User: My target is DHRS7 from the lancelet Branchiostoma lanceolatum, possibly just one domain of it. The site is a largely hydrophobic strand with neighboring helices and loops.

Target sequence: MPDLKEKVAIITGASSGIGRGTAVEFAQLGAHLALTGRNQEKLQATAKACVEAGTPQDKILLVTGDICDEQLQKNLVEQTVQKFGRVDVLVMTLS

Starting minibinder: MEEIIERLRKEVYEKGEYDEPLDVDLIKEGNEAVIIIIIKNEEDLDRAINFLRLVLKEMKKQQ

Structure prediction before any mutation:
Amino acid sequence: MPDLKEKVAIITGASSGIGRGTAVEFAQLGAHLALTGRNQEKLQATAKACVEAGTPQDKILLVTGDICDEQLQKNLVEQTVQKFGRVDVLVMTLS
Amino acid sequence: MEEIIERLRKEVYEKGEYDEPLDVDLIKEGNEAVIIIIIKNEEDLDRAINFLRLVLKEMKKQQ
């Protein structure tokens, strides 16, 4: 299975459901993560699960907000590039 | 959904002078879906964000 070591993934809808599951799977593959979702406490729970799966806490960025908000979109991209220097994957979740 | 995603991917490609279409995969699980967009450079990042906005707009129309 191809790994994602040091690849940077932005994952939307990461607070719960398929988005959280995807974040954990990406963490298992070695990815560095920028996670966004509307509920901060649930997003923090996803981050904890990603750490347990193998991604260091300092390689996880949390950006709480509504992905439909263009300011959130700008902040997400800017903070991800600032922290990791790259973006390799964008994951959108739909339900 | 697959037809909508493919249409939007082509729309983003046709609006710019890009070397190739944005690399987009769709994975469906029941009533949920994951769209995975591969970003190979800064130009792809801009395209991916524009694609995200189009998908969000389209999902509002489907409500």

How do they fit together?

Advisor: The binder's second strand pairs with the target strand, and binder Ala33, Ile35, Ile37 and Ile39 make backbone hydrogen bonds to target Leu94, Met92, Leu90 and Asp88, respectively. The binder's second helix covers the adjacent surface. All structures and binding effects here are computed estimates, with no experimental test behind them.

User: With the start as the working design, what does Glu29→Ala + Asn31→Arg + Ile37→Arg do?

Advisor: Predicted binding is greatly reduced. Binder Arg37 keeps the backbone bond to target Leu90 but loses isoleucine's packing against it, Ala29 only grazes target Ile18, and the binder shifts. A charge probably suits the nonpolar surface at Leu90 poorly.

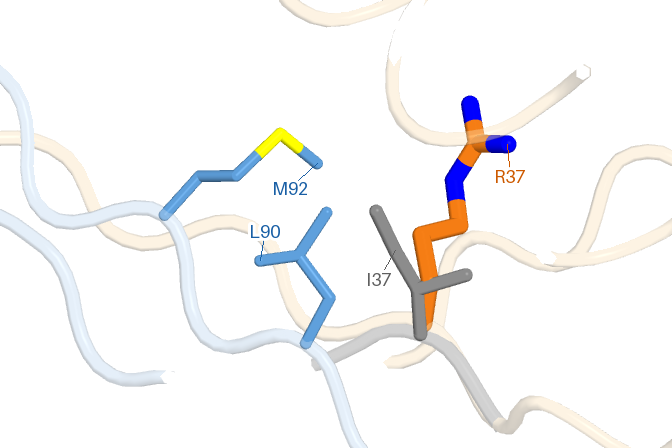
Ile37→Arg beside target Leu90 and Met92, with the old side chain gray, the new one orange and target residues blue. In every panel, a dashed line is a polar contact in that particular model; the text counts only contacts that most of the models share.

User: What about Val34→Met + Leu52→Tyr + Leu56→Ile?

Advisor: This candidate is predicted to bind worse. Met34 on the binder strand adds target Thr22 and Val91, but on the helix, Tyr52 loses target Leu90 and Ile56 loses target Ile67 and Met92. The leucines' shape may fit this patch better.

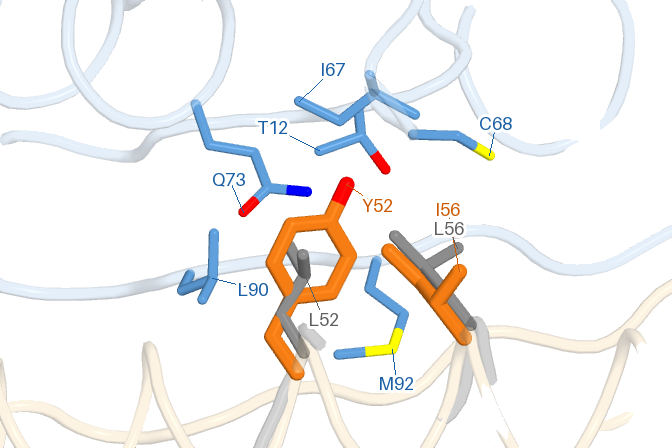
Leu52→Tyr + Leu56→Ile near target Ile67, Cys68, Leu90 and Met92.

User: And Ile36→Pro + Ile37→Phe?

Advisor: The pair is predicted to be very damaging. Binder Phe37 gains target Met92, while binder Leu45 and Leu52 lose target Val77 and Gln73. Proline lacks a backbone amide hydrogen and may destabilize the strand, and the aromatic ring may crowd the helix.

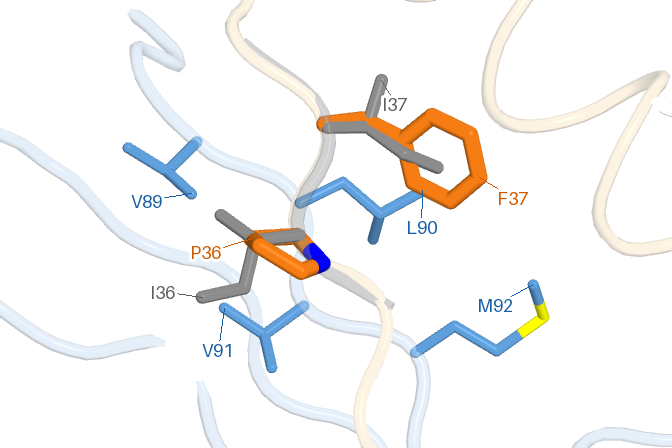
Ile36→Pro + Ile37→Phe along target Val89 to Met92.

User: How does Asn31→His + Ile39→Tyr fare?

Advisor: It is expected to be a much weaker binder. With these loop mutations it docks differently: His31 hydrogen-bonds to target Arg86, and Tyr39 lies against target Leu94. Ile39's backbone bond to target Asp88 is gone, which suggests the original strand pairing is disrupted.

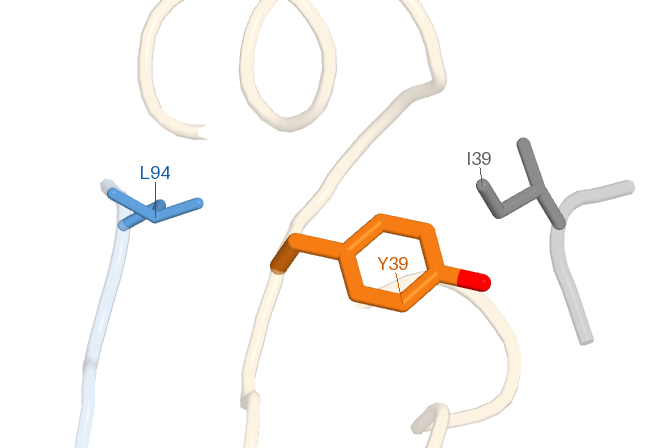
Ile39→Tyr near target Leu94, with the old binder superimposed on the new pose.

User: What happens with Ala33→Pro + Ile38→Asn + Ile39→Met?

Advisor: Predicted binding is reduced. Binder Pro33 touches target Leu94 but loses alanine's backbone bond to it, plausibly because proline cannot donate one. Met39 keeps isoleucine's contacts and adds target Leu90, while Asn38 stays peripheral.

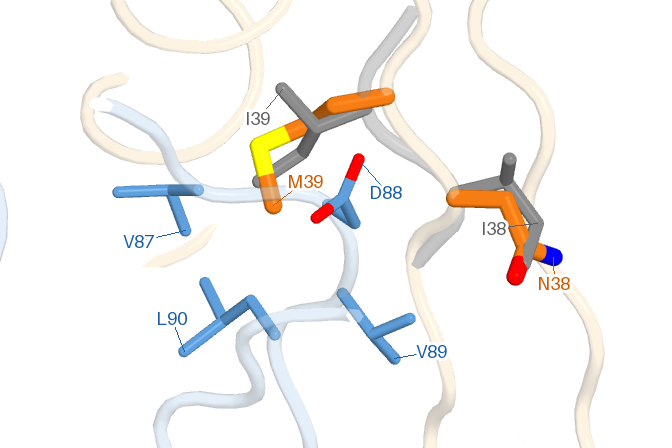
Ile38→Asn + Ile39→Met beside target Val87 to Leu90.

User: And Glu32→Met + Leu45→Ala + Val55→Glu?

Advisor: This candidate is predicted to bind far worse. It cannot be placed reliably, so its contacts are unknown. In the working design, Leu45 meets target Val77 and Val87, and Val55 meets target Met92 and Leu94, so shrinking one and charging the other could undermine both hydrophobic patches.

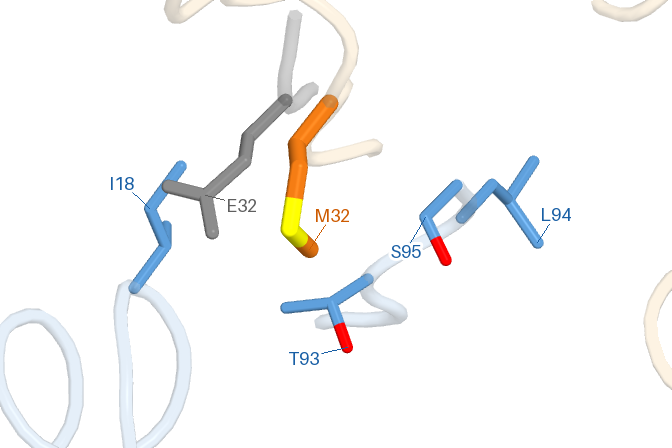
Glu32→Met with target Ile18, Leu94 and Ser95.

User: What about Leu45→Phe + Leu52→Val?

Advisor: These helix mutations are predicted to be damaging. Binder Phe45 keeps leucine's partners, but Val52 loses target Ile67 and Gln73 while retaining Leu90 and Met92. Valine seems too short to span that patch.

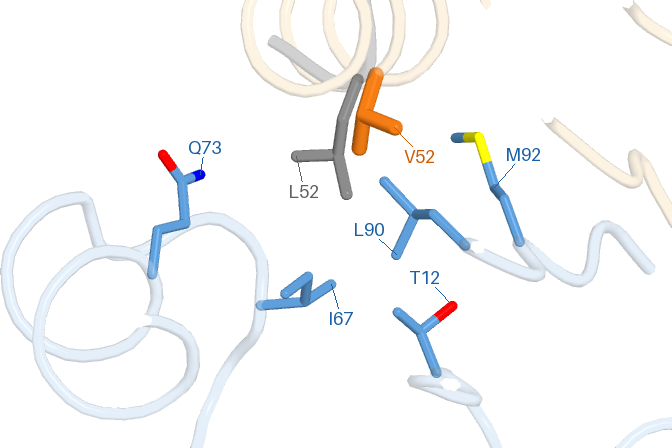
Leu52→Val among target Ile67, Gln73, Leu90 and Met92.

User: How about Ile37→Gln + Leu45→Ile + Leu52→Met?

Advisor: Predicted binding is sharply reduced. Each mutated position keeps its target partners, so the contacts explain little, although binder Ile39 and Met59 lose target Val89 and Leu94. Burying polar Gln37 against target Leu90 may be costly.

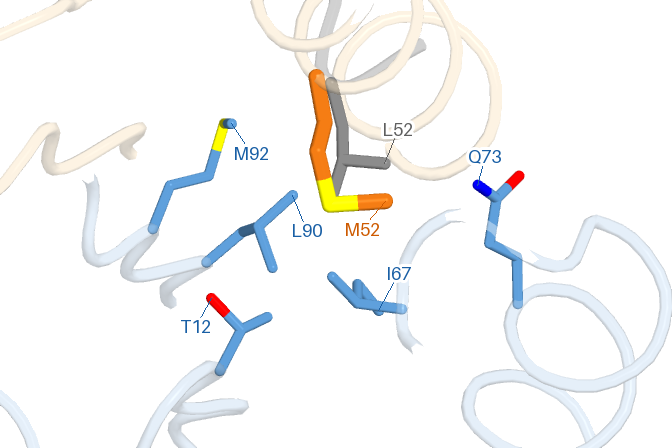
Leu52→Met with target Ile67, Gln73, Leu90 and Met92.

User: What does Glu29→Tyr + Leu45→Ala + Leu56→Asn give?

Advisor: A much weaker binder is expected. Its Tyr29 still meets target Ile18, but Ala45 has no lasting contact, and Asn56 keeps target Cys68 while losing Ile67 and Met92. The helix probably gives up too much hydrophobic contact.

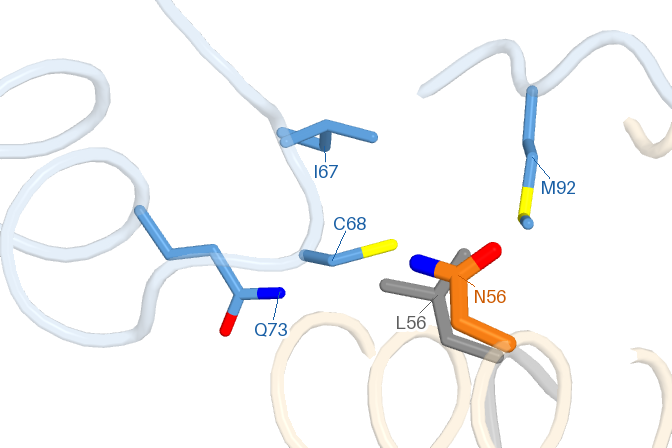
Leu56→Asn near target Ile67, Cys68 and Met92.

User: And Ile35→Asp + Ile37→Met?

Advisor: This is predicted to be severely damaging, and no dependable bound arrangement emerges. Binder Ile35 normally rests against target Leu94. Aspartate is charged and a poor strand former, so it could upset both packing and pairing.

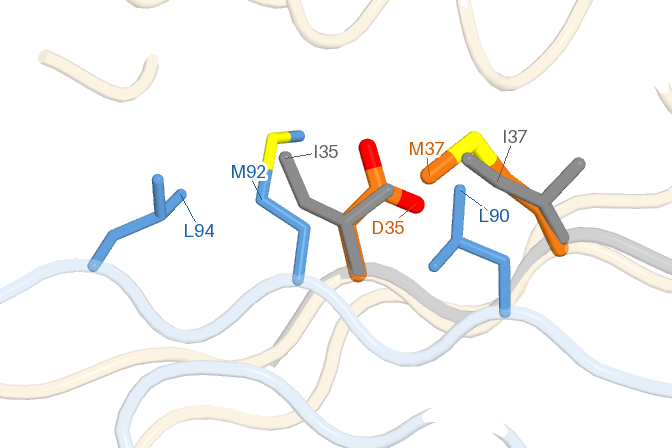
Ile35→Asp + Ile37→Met with target Leu90, Met92 and Leu94.

User: What about Val34→Gly + Leu45→Ser + Leu52→Gln?

Advisor: The candidate is predicted to bind worse. Binder Gly34 only brushes target Ile18, Ser45 lets go of target Val77 and Val87, and Gln52 loses target Ile67 and Gln73. Each mutation removes nonpolar surface, a likely shared cause.

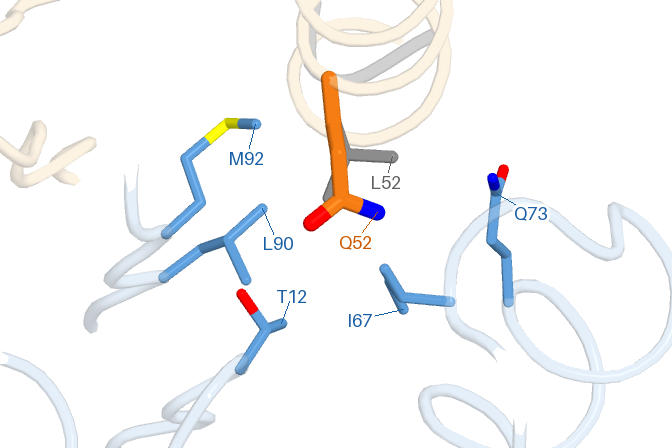
Leu52→Gln among target Ile67, Gln73, Leu90 and Met92.

User: How does Ile37→Leu + Leu52→Tyr + Arg53→Asn compare?

Advisor: Predicted binding is reduced. Binder Leu37 adds target Met92, and Asn53 preserves the hydrogen bond to target Gln73. Tyr52, however, loses target Gln73 and Leu90, and other helix contacts drop away, perhaps because the rigid ring fits awkwardly.

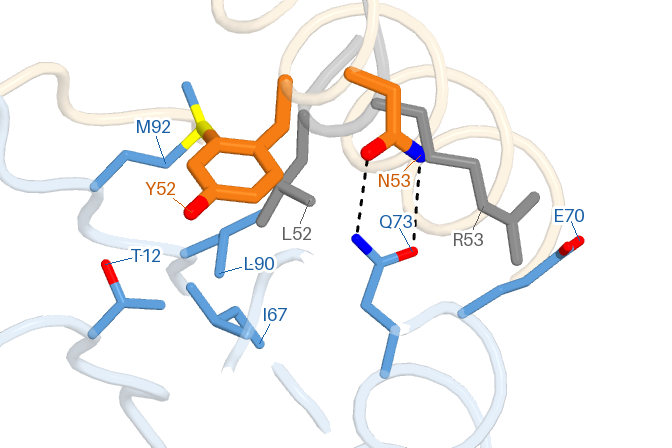
Leu52→Tyr + Arg53→Asn near target Ile67, Gln73, Leu90 and Met92.

User: And Asn31→Tyr + Ile36→Trp?

Advisor: It is expected to be a weaker binder. Its Tyr31 stays marginal, while Trp36 reaches target Phe26 and Val91 where isoleucine made only glancing contact. That added packing leaves the outcome unexplained.

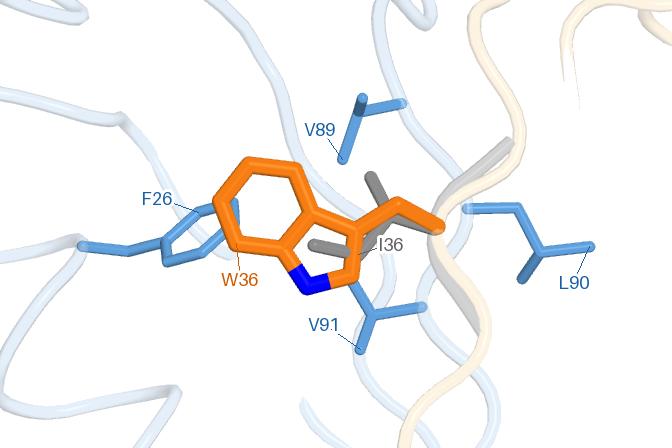
Ile36→Trp beside target Phe26 and Val91.

User: What happens with Val34→Ser + Ile37→Phe + Ile39→Val?

Advisor: Predicted binding is greatly reduced. The backbone bonds survive, but binder Ser34 loosens from target Ile18, Val39 loses target Val89, and Leu52 loses target Gln73 and Leu90. As in the earlier Phe37 candidate, the ring may displace the helix.

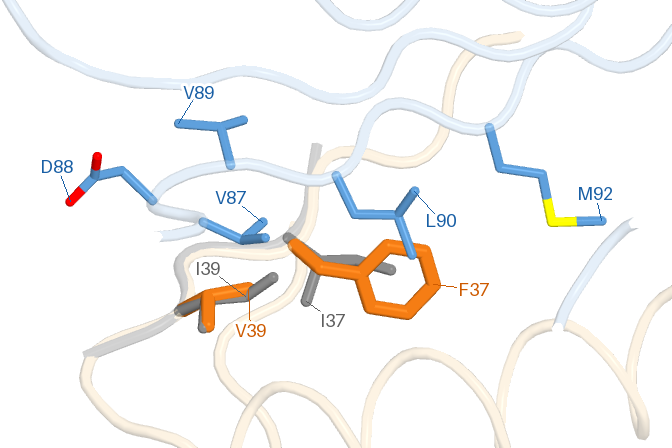
Ile37→Phe + Ile39→Val with target Val87 to Leu90 and Met92.

User: What about Ile37→Met + Leu52→Gln + Arg53→Ser?

Advisor: The combination is predicted to be damaging. Binder Met37 adds target Met92 and Ser53 still hydrogen-bonds to target Gln73, but Gln52 loses Gln73 and binder Met59 leaves target Leu94. A polar amide at position 52 may be ill suited to its oily neighbors.

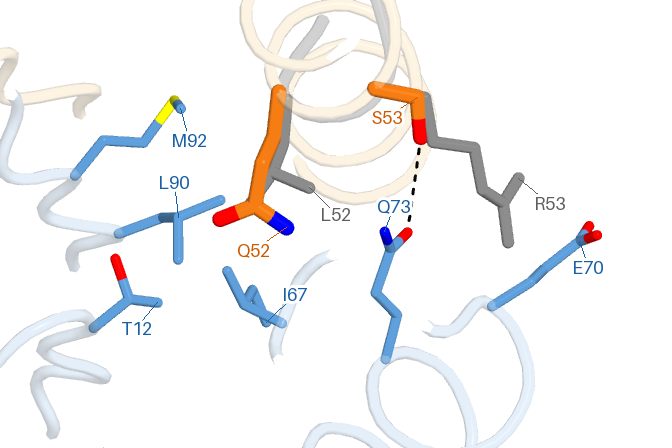
Leu52→Gln + Arg53→Ser near target Ile67, Gln73, Leu90 and Met92.

User: And Val34→Ser + Ile35→Ala?

Advisor: This candidate is predicted to bind worse. Binder Ser34 trades target Ile18 for Thr93, and Ala35 trades packing with target Leu94 for Met92. Binder Leu52 also loses target Gln73 and Leu90. The trimmed strand may offer too little hydrophobic surface.

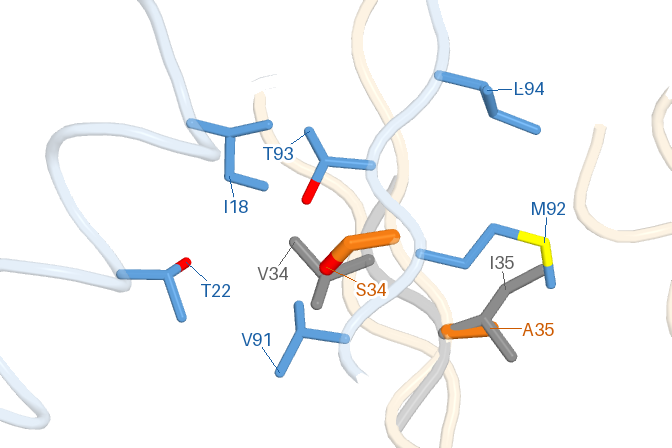
Val34→Ser + Ile35→Ala with target Ile18, Met92, Thr93 and Leu94.

User: How about Val34→Ala + Ile35→Val + Leu52→Met?

Advisor: Predicted binding is improved, and all three mutations enter the working design. Binder Ala34 keeps target Ile18, Val35 nestles against both target Met92 and Leu94, and Met52 retains all of leucine's partners. Binder Ile36 and Ile39 gain target Val91 and Leu90.

Modestly smaller nonpolar strand residues and a flexible methionine may let the surfaces settle together. No single mutation can be credited, and Met52 also appears in a candidate predicted to bind far worse.

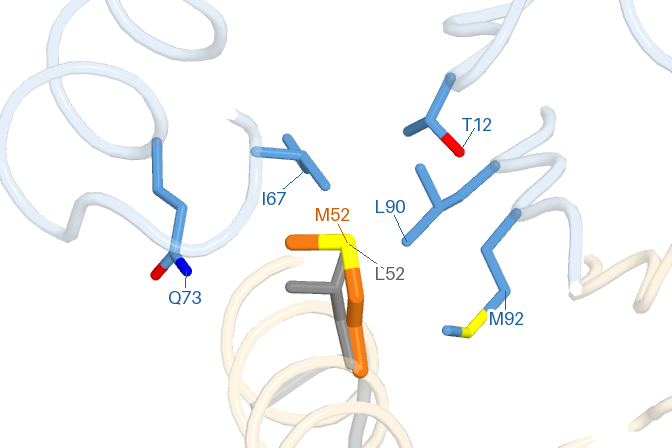
Leu52→Met among target Ile67, Gln73, Leu90 and Met92.

User: On that working design, what does Ile37→Val + Arg47→Met do?

Advisor: The pair is predicted to be advantageous and is carried forward. Binder Val37 keeps the backbone bond to target Leu90 but gives up packing against it, while binder Phe51 gains target Met92. Compact, strand-favoring valine may leave the helix more room. Helix position 47 makes no persistent target contact before or after, though it could contribute indirectly.

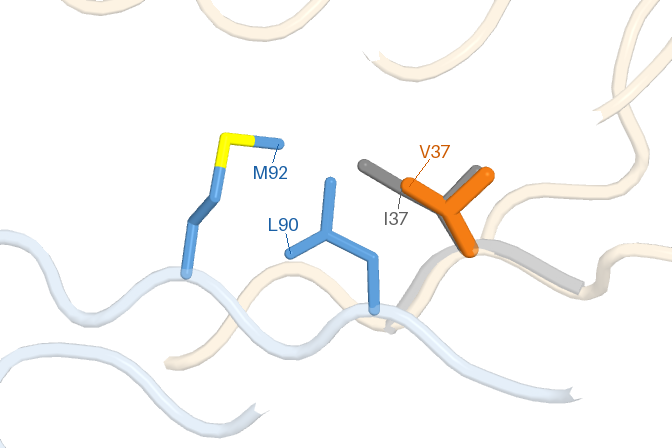
Ile37→Val beside target Leu90 and Met92.

User: Which design is best overall?

Advisor: The one carrying Val34→Ala + Ile35→Val + Ile37→Val + Arg47→Met + Leu52→Met. It is predicted to bind far better than the start, with a confidently modeled interface.

Final sequence: MEEIIERLRKEVYEKGEYDEPLDVDLIKEGNEAAVIVIIKNEEDLDMAINFMRLVLKEMKKQQ

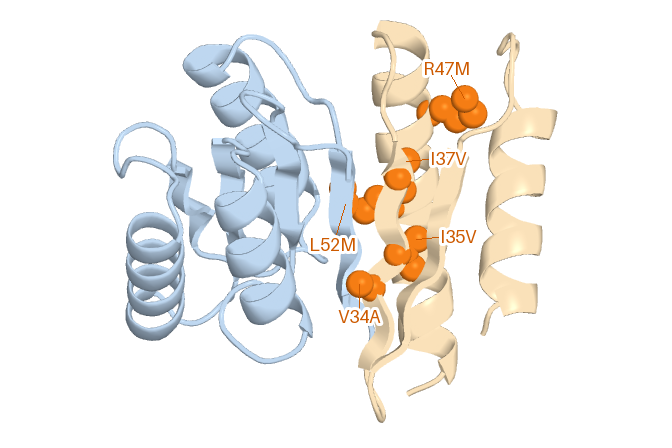
The final complex, with the target pale blue, the binder pale orange and side chains that differ from the start as orange spheres.

User: What does this target want from a binder?

Advisor: The predictions favor backbone pairing from binder positions 33, 35, 37 and 39 to target Leu94, Met92, Leu90 and Asp88. The preferred side chains there are compact and nonpolar: alanine at 33 and 34, valine at 35 and 37, and isoleucine at 39.

On the binder helix, they favor leucine at 45 against target Val87, methionine at 52 spanning target Ile67, Gln73, Leu90 and Met92, and leucine at 56 against target Ile67 and Cys68. Hydrophobic residues at 49, 51, 55 and 59 complete that face, and Arg53 hydrogen-bonds to target Gln73.

Because the mutations come in groups, rules for single positions are inferences. With that caveat, the predictions disfavor proline in the binder's pairing strand, charge at 35, 37 or 55, aromatic rings at 36, 37, 39 or 52, and small or polar replacements at 45, 52 and 56.